# A minibinder against a Gardnerella helix-turn-helix protein

The binder covers a surface of mixed character on a helix-turn-helix domain-containing protein from Gardnerella. A largely polar loop leads into a helical patch of hydrophobic side chains, with charged residues at its rim and the amino terminus nearby. All structures and outcomes here are computational, with each verdict drawn from a predicted complex and none from an experiment.

Target sequence: MVTITAETVANNVKYALEESGLTLSETAEKTGIPRTTLTRRLKSANTSPFDVSELLRLSKVTKYSIEDFFKHKQAAIAGKEKSQP

Starting binder, 93 residues: SRRRARAVRRFARRHFEQLIRILRRRGLRRQVRYVERALARFEAGGPRRSARRLHRLLERKIKTATGADKEALRLLLVVVLMIQARILRLAAQ

Computed backbone of the complex, before any changes:
Amino acid sequence: MVTITAETVANNVKYALEESGLTLSETAEKTGIPRTTLTRRLKSANTSPFDVSELLRLSKVTKYSIEDFFKHKQAAIAGKEKSQP
Amino acid sequence: SRRRARAVRRFARRHFEQLIRILRRRGLRRQVRYVERALARFEAGGPRRSARRLHRLLERKIKTATGADKEALRLLLVVVLMIQARILRLAAQ
């Protein structure tokens, strides 16, 4: 069983926000997560990891499910490529 | 170690309880009971083994679940994944 680190989760969130064309300020506004908290989660995930509520709100503003944030980077990329006709 | 196990249990309980509050706020009482039972099962055993067992159980249940049940099980799986990440982090210290 492969286990995902908090840092990997944060990197997947960052990728999802970039793919959705969202700035940190737009993300903060749309999710209600303070911008400073978002920055801390993304930069220092091992000491300040995202919680379930934050991840749920982030999934709703992106095209990614909350489960997608817990996949390996390679798996997330492969799923994107395979989903295009 | 005993110190690591206590840390994992505190972390786990906090996140299980956060999920319970989310589900209660949504009025999902059956789903709250599922999560409460999962927390009790988790606390009855060692954190590493309990998290692994719960992970496998949830993957099976999610396959056949629908609606609010499926959503709650998916969120519970996320909590279990967070716990497993914490176990990995503490083991590396």

The binder engages mainly through its first and fourth helices. In the first, His15 and Gln18 meet target Asp51. Along the fourth, Leu75, Val78, Leu81 and Met82 cover the patch formed by target Val52, Ile66 and Phe70, while Arg74 pairs with target Glu67. All mutations are in the binder. Each variant is made from, and compared with, the running best, initially the starting design.

1. Gln18 to Lys, in the first helix, lowers predicted affinity. The glutamine lies against target Asp51 and hydrogen bonds to it and to the backbone of target Val52. Lysine only grazes the aspartate, and binder Leu75 loses target Ile66. An amide can both donate and accept hydrogen bonds, which seems to suit this site better than an opposite charge.

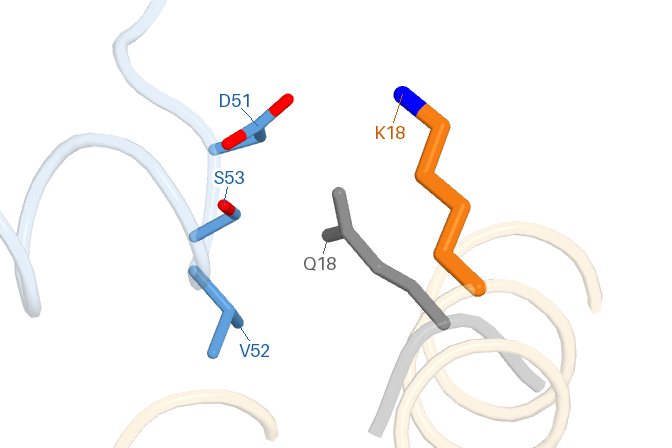
Gln18 to Lys beside target Asp51, Val52 and Ser53, with the old side chain in gray, the new one in orange and target residues in blue. Each close-up shows one of several predicted models, with close polar atoms joined by dashes; a bond that most other predictions lack is treated as absent in the text.

2. His15 to Arg, a turn earlier in the same helix, is predicted to be harmful. Histidine rests on target Asp51, whereas arginine scarcely reaches it. Binder Met82 gains target Leu55, but binder Ile22 loses target Ser53. The long side chain may fit poorly so close to the loop.

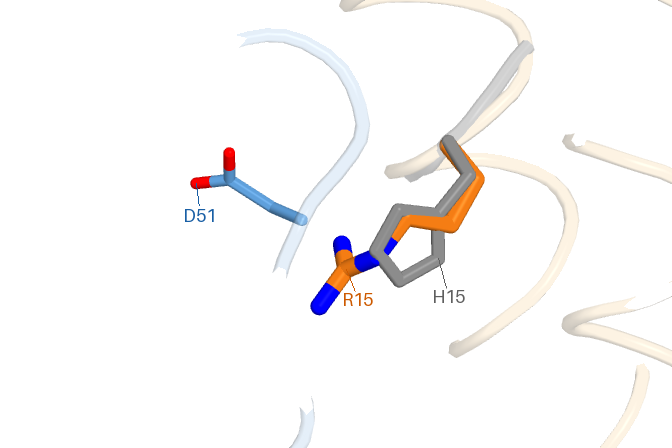
His15 to Arg, shown with target Asp51.

3. His15 to Phe, Val78 to Ile and Leu81 to Ile together come out far behind in the prediction. The original residues touch target Asp51, Ile66 and Phe70, and the variant has no reliable binding pose. Lost polarity or altered hydrophobic shape could be responsible, but the mutations cannot be judged separately.

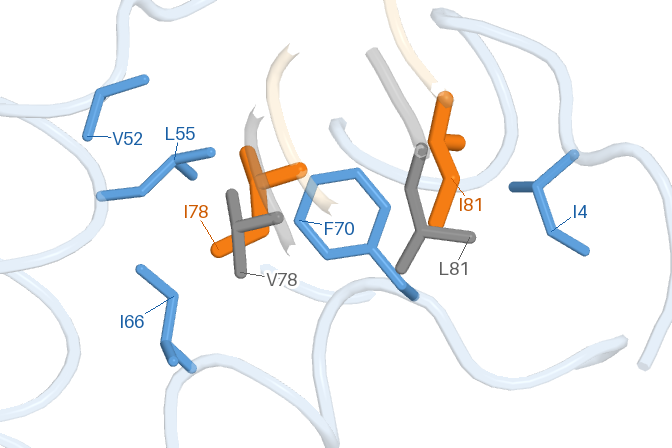
Val78 to Ile and Leu81 to Ile among target Ile4, Val52, Leu55, Ile66 and Phe70.

4. With Arg26 to Tyr, Arg74 to Lys and Gln84 to Thr, predicted affinity falls steeply. In the running best, Arg26 of the first helix sits near target Lys60, Arg74 forms a salt bridge with target Glu67, and Gln84 of the fourth helix brushes target Thr3. The variant cannot be placed with confidence, so whether lysine could keep the bridge remains open.

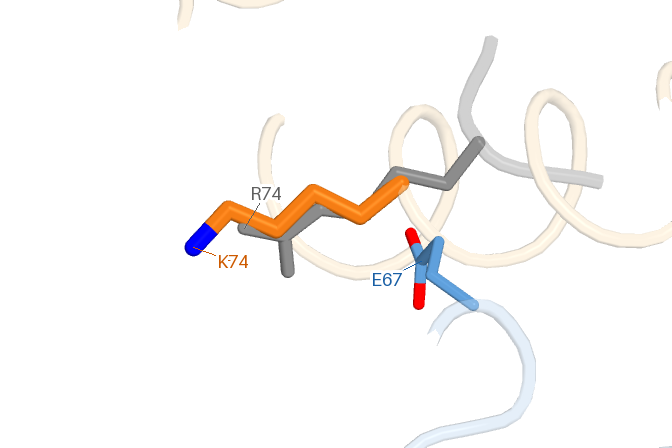
Arg74 to Lys beside target Glu67, with the variant overlaid on the earlier design's pose.

5. Arg26 to Ile, Leu75 to Glu and Gln84 to Thr are predicted to be severely damaging in combination. Again no dependable pose emerges. Replacing the leucine that lies on target Ile66 with a carboxylate could be costly, since burying charge is unfavorable, but the other mutations may contribute.

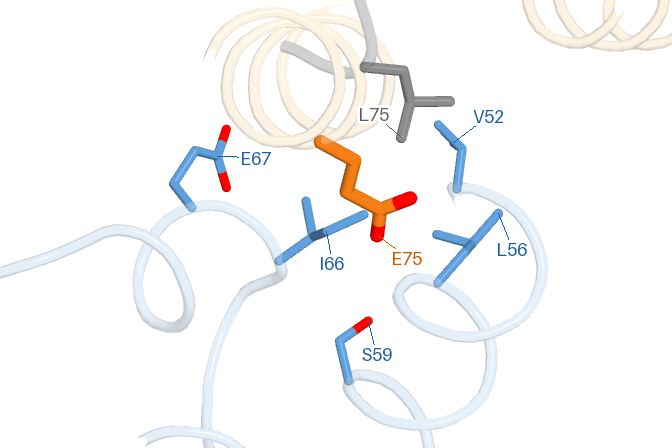
Leu75 to Glu among target Val52, Leu56, Ser59, Ile66 and Glu67, overlaid on the earlier design's pose.

6. Arg89 to Ala, near the end of the fourth helix, is expected to enhance affinity greatly. Arginine lies against target Asn46, while alanine makes no lasting contact. The gains appear elsewhere: binder Phe11 meets target Pro49, and binder Arg86 hydrogen bonds to the backbone of target Asn46. Removing the long, charged side chain may let the loop settle against the binder. This variant becomes the running best.

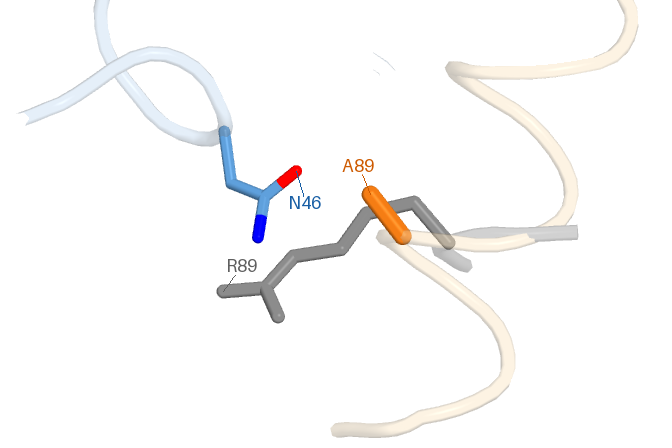
Arg89 to Ala, shown with target Asn46.

7. Leu75 to Met, in the fourth helix, brings a large fall in predicted affinity. Methionine lies on target Leu56 instead of Ile66, and binder Phe11 loses target Pro49. Since both side chains are hydrophobic, leucine's compact, branched shape is probably what matters.

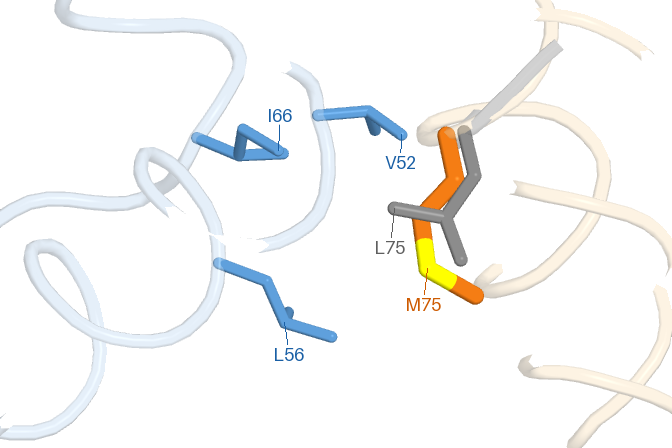
Leu75 to Met beside target Val52, Leu56 and Ile66.

8. Arg26 to Tyr, this time alone, is predicted to be very harmful. Arginine sits near the like charge of target Lys60, and tyrosine holds no steady contact with the target. Removing an apparent repulsion might seem attractive, and the contacts do not explain the loss.

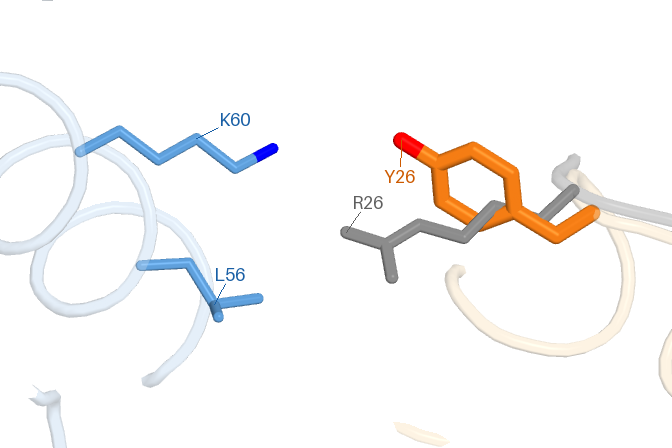
Arg26 to Tyr near target Leu56 and Lys60.

9. Arg86 to Gln, in the fourth helix, is predicted to be tolerated, with little change either way. The hydrogen bond to the backbone of target Asn46 gives way to glancing contact with that residue and target Pro49. The bond therefore appears dispensable. The running best keeps its arginine.

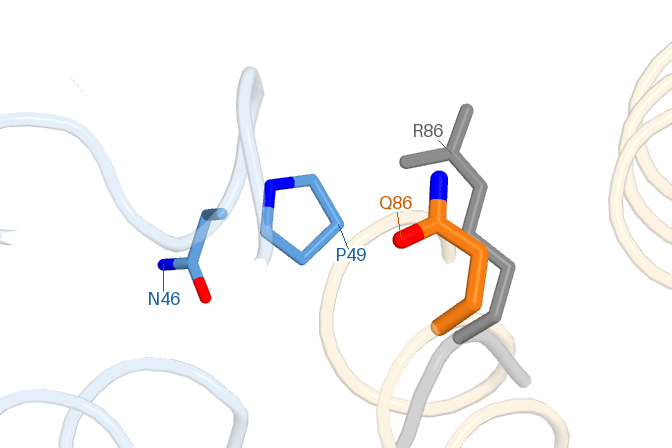
Arg86 to Gln beside target Asn46 and Pro49.

10. Gln18 to Trp, Arg52 to Tyr and Arg74 to Trp are together expected to reduce affinity sharply. Aromatic rings replace the hydrogen-bonding partner of target Asp51, a third-helix contact with target Met1, and the salt bridge to target Glu67. No credible pose results. Losing polar pairings in both main helices is a plausible cause, though no mutation is isolated.

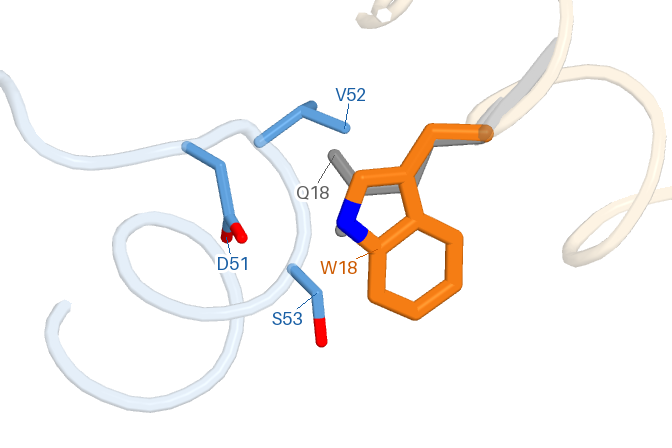
Gln18 to Trp beside target Asp51, Val52 and Ser53, overlaid on the earlier design's pose.

11. Leu75 to Phe comes out behind in the prediction, though by less than methionine does. The ring keeps target Ile66 and also reaches target Leu56. Retaining the isoleucine contact may soften the loss, but touching more surface evidently does not ensure a better fit.

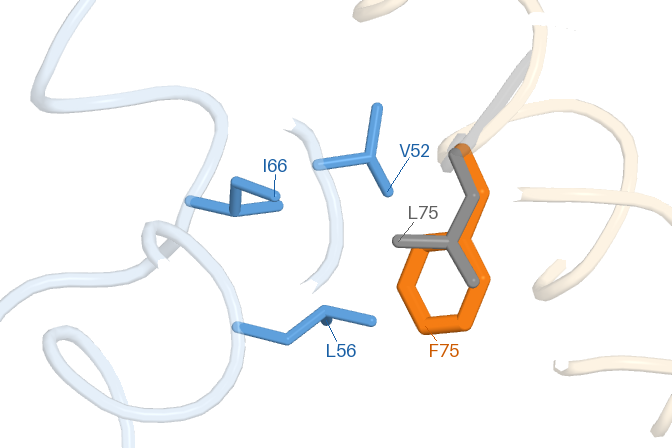
Leu75 to Phe with target Val52, Leu56 and Ile66.

12. Predicted affinity drops heavily with Gln18 to Asn and Arg26 to Asp. Asparagine, shorter by a methylene, loses the hydrogen bonds to target Asp51 and Val52 and merely skims them. Aspartate finds no stable partner despite the nearby target Lys60. Binder Val79 gains target Val52, to no net benefit. Either mutation could be responsible, as both positions have suffered when changed alone.

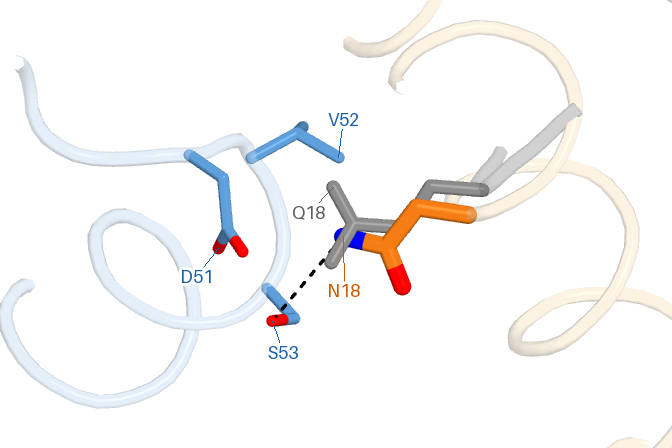
Gln18 to Asn with target Asp51, Val52 and Ser53.

13. Glu36 to Arg with Ala89 to Tyr is predicted to be advantageous. Position 36, in the second helix, has no steady target contact before or after. Tyr89 settles against target Asn46, perhaps offering a flat, uncharged face that suits the amide better than the original arginine did. The ring is the more visible explanation, although an indirect effect of Arg36 cannot be excluded. Both mutations enter the running best.

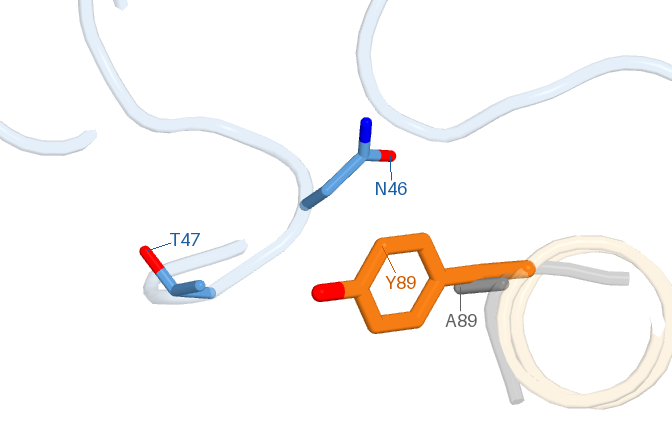
Ala89 to Tyr beside target Asn46 and Thr47.

14. The combination of Arg26 to Gln, Leu75 to Phe and Tyr89 to Gln is predicted to be highly damaging. Gln26 gives up a faint contact with target Leu56. Leu75 by now touches target Leu56 and Ile66, but Phe75 keeps only the former, and binder Phe11 loses target Pro49. Gln89 stays on target Asn46 and adds a hydrogen bond to its backbone, so any benefit there is apparently outweighed.

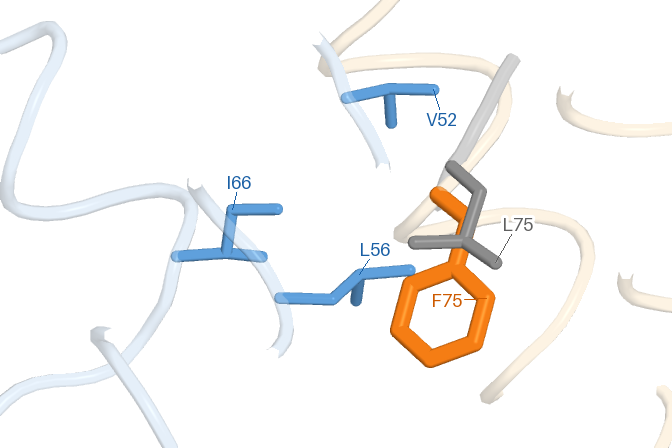
Leu75 to Phe near target Val52, Leu56 and Ile66.

15. Phe11 to Leu, Val78 to Tyr and Met82 to Phe jointly fall far behind in the prediction. The original residues cover target Pro49, Asp51, Ile66 and Phe70, and the variant's placement is uncertain. New rings on neighboring turns of the fourth helix may overfill the hydrophobic patch, while the smaller residue at position 11 could also play a part.

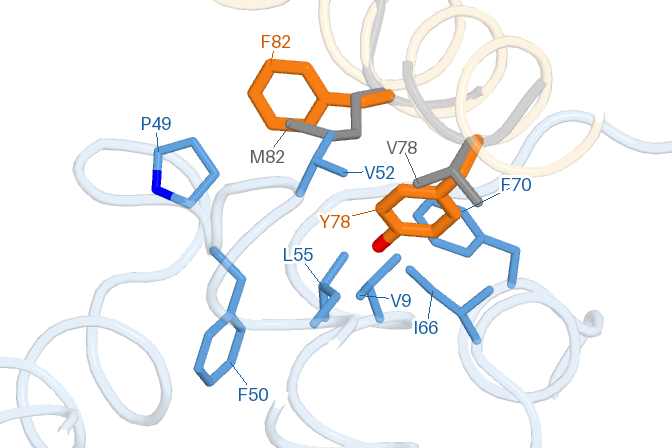
Val78 to Tyr and Met82 to Phe among target Val9, Pro49, Phe50, Val52, Leu55, Ile66 and Phe70, overlaid on the earlier design's pose.

16. Val8 to Thr, early in the first helix, is predicted to be harmless but no improvement. The side chains are similar in shape, and neither keeps contact with the target, which probably explains the indifference. Valine is retained.

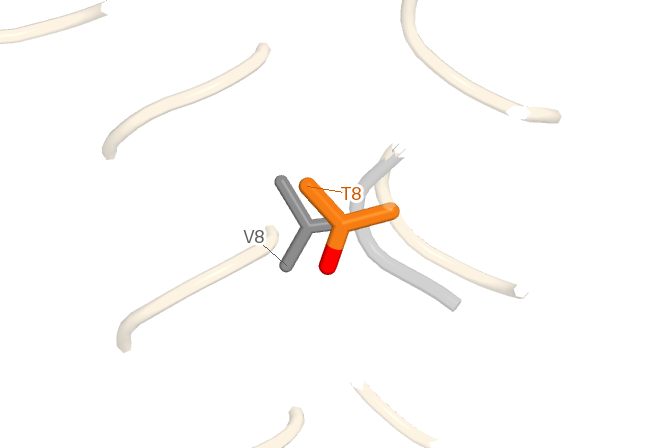
Val8 to Thr, with no target residue close enough to be drawn.

17. Val78 to Ala with Arg86 to Lys leaves predicted affinity about level. Alanine keeps target Phe70 but loses Ile66, and lysine forfeits the backbone hydrogen bond to target Asn46. Meanwhile binder Gln84 closes on target Thr3 and binder Tyr89 reaches target Thr47, possibly compensating. Position 78 thus accepts a smaller residue, at least in this pairing. Neither mutation is carried forward.

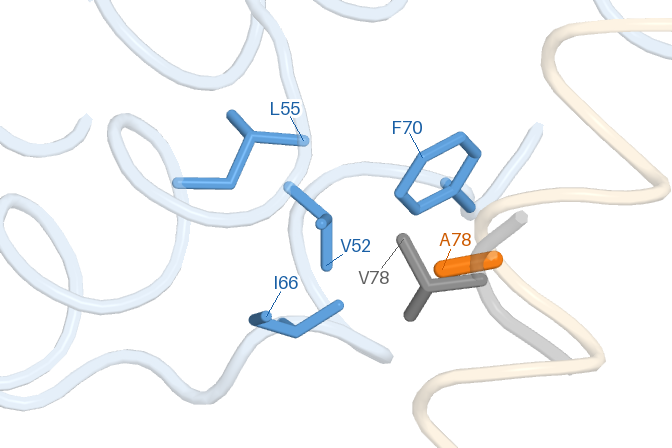
Val78 to Ala among target Val52, Leu55, Ile66 and Phe70.

18. Predicted affinity rises with Arg4 to Ala, His15 to Asn and Gln84 to Glu. Position 4, in the first helix, stays clear of the target, and position 84 still only brushes target Thr3. Asn15 keeps target Asp51, reaches target Val52 and hydrogen bonds to its backbone. Binder Gln18 and Val79 also close on target Val52, and Gln18 bonds to the backbone of target Ser53, while binder Ile22 and Leu75 release target Ser53 and Leu56, respectively. The small amide plausibly allows a closer fit to the loop, though its effect is not isolated. All three mutations join the running best.

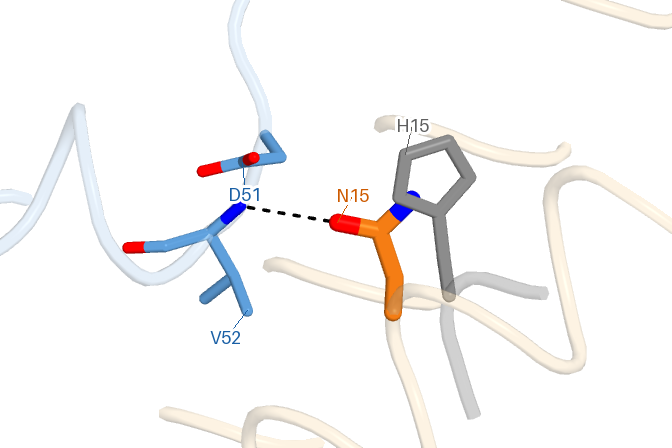
His15 to Asn beside target Asp51 and Val52.

19. Met82 to Glu with Tyr89 to Phe is expected to reduce affinity. Methionine spans target Asp51, Val52, Leu55 and Phe70, whereas glutamate keeps only the aspartate and the ring. Binder Gln18 loses its hold on target Val52, although binder Ile22 regains target Ser53. Phe89 still lies on target Asn46. A carboxylate placed between an acid and a hydrophobic patch is the likelier culprit, but the missing hydroxyl may also count.

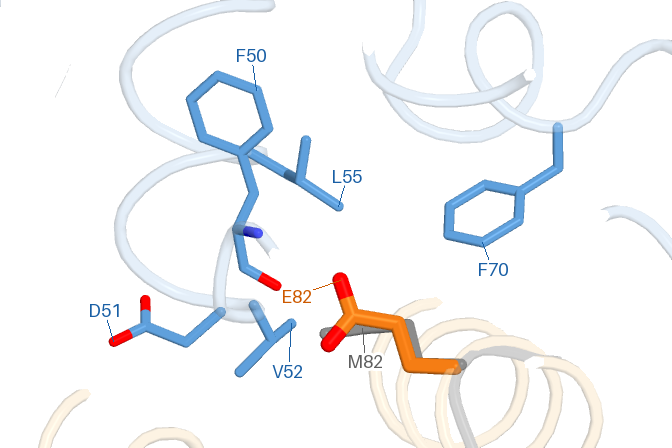
Met82 to Glu among target Phe50, Asp51, Val52, Leu55 and Phe70.

The best design overall is variant 18, which has a confidently modelled interface and comes out far ahead of the start in the prediction. Its net mutations are Arg4 to Ala, His15 to Asn, Glu36 to Arg, Gln84 to Glu and Arg89 to Tyr.

Final sequence: SRRAARAVRRFARRNFEQLIRILRRRGLRRQVRYVRRALARFEAGGPRRSARRLHRLLERKIKTATGADKEALRLLLVVVLMIEARILYLAAQ

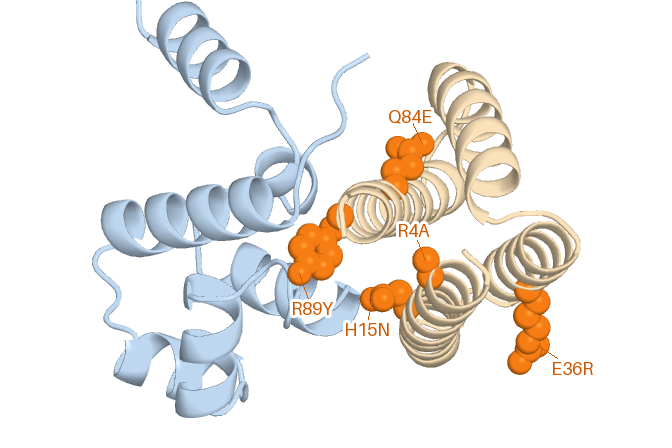
The whole final complex, with the target in pale blue, the binder in pale orange and side chains that differ from the start as orange spheres.

The predictions favor neutral amides where the first helix meets target Asp51 and the backbone of target Val52 and Ser53. Binder Gln18 is preferred to every alternative tried, and Asn15 belongs to the best combination. A salt bridge to target Asp51 comes from binder Arg14 in the final model, while moving positive charge into position 15 or 18 is disfavored.

Over the target's hydrophobic patch, the predictions favor moderately sized, nonpolar binder side chains: Leu75 on target Ile66, Val78 and Leu81 on target Phe70, and Met82 reaching target Val52 and Leu55. Position 75 is demanding about shape, whereas position 78 may accept something smaller. Every variant placing an acid or a ring at these positions comes out behind, though most carry other mutations too.

At the margins, the predictions favor alanine or tyrosine over arginine at binder position 89, opposite target Asn46, and allow latitude at positions 8 and 86. Binder Phe11 on target Pro49 and Arg74 paired with target Glu67 seem worth keeping, although neither is varied alone. Binder Arg26 is also best left in place: despite its like-charged neighbor, target Lys60, every variant that replaces it is predicted to bind much more weakly.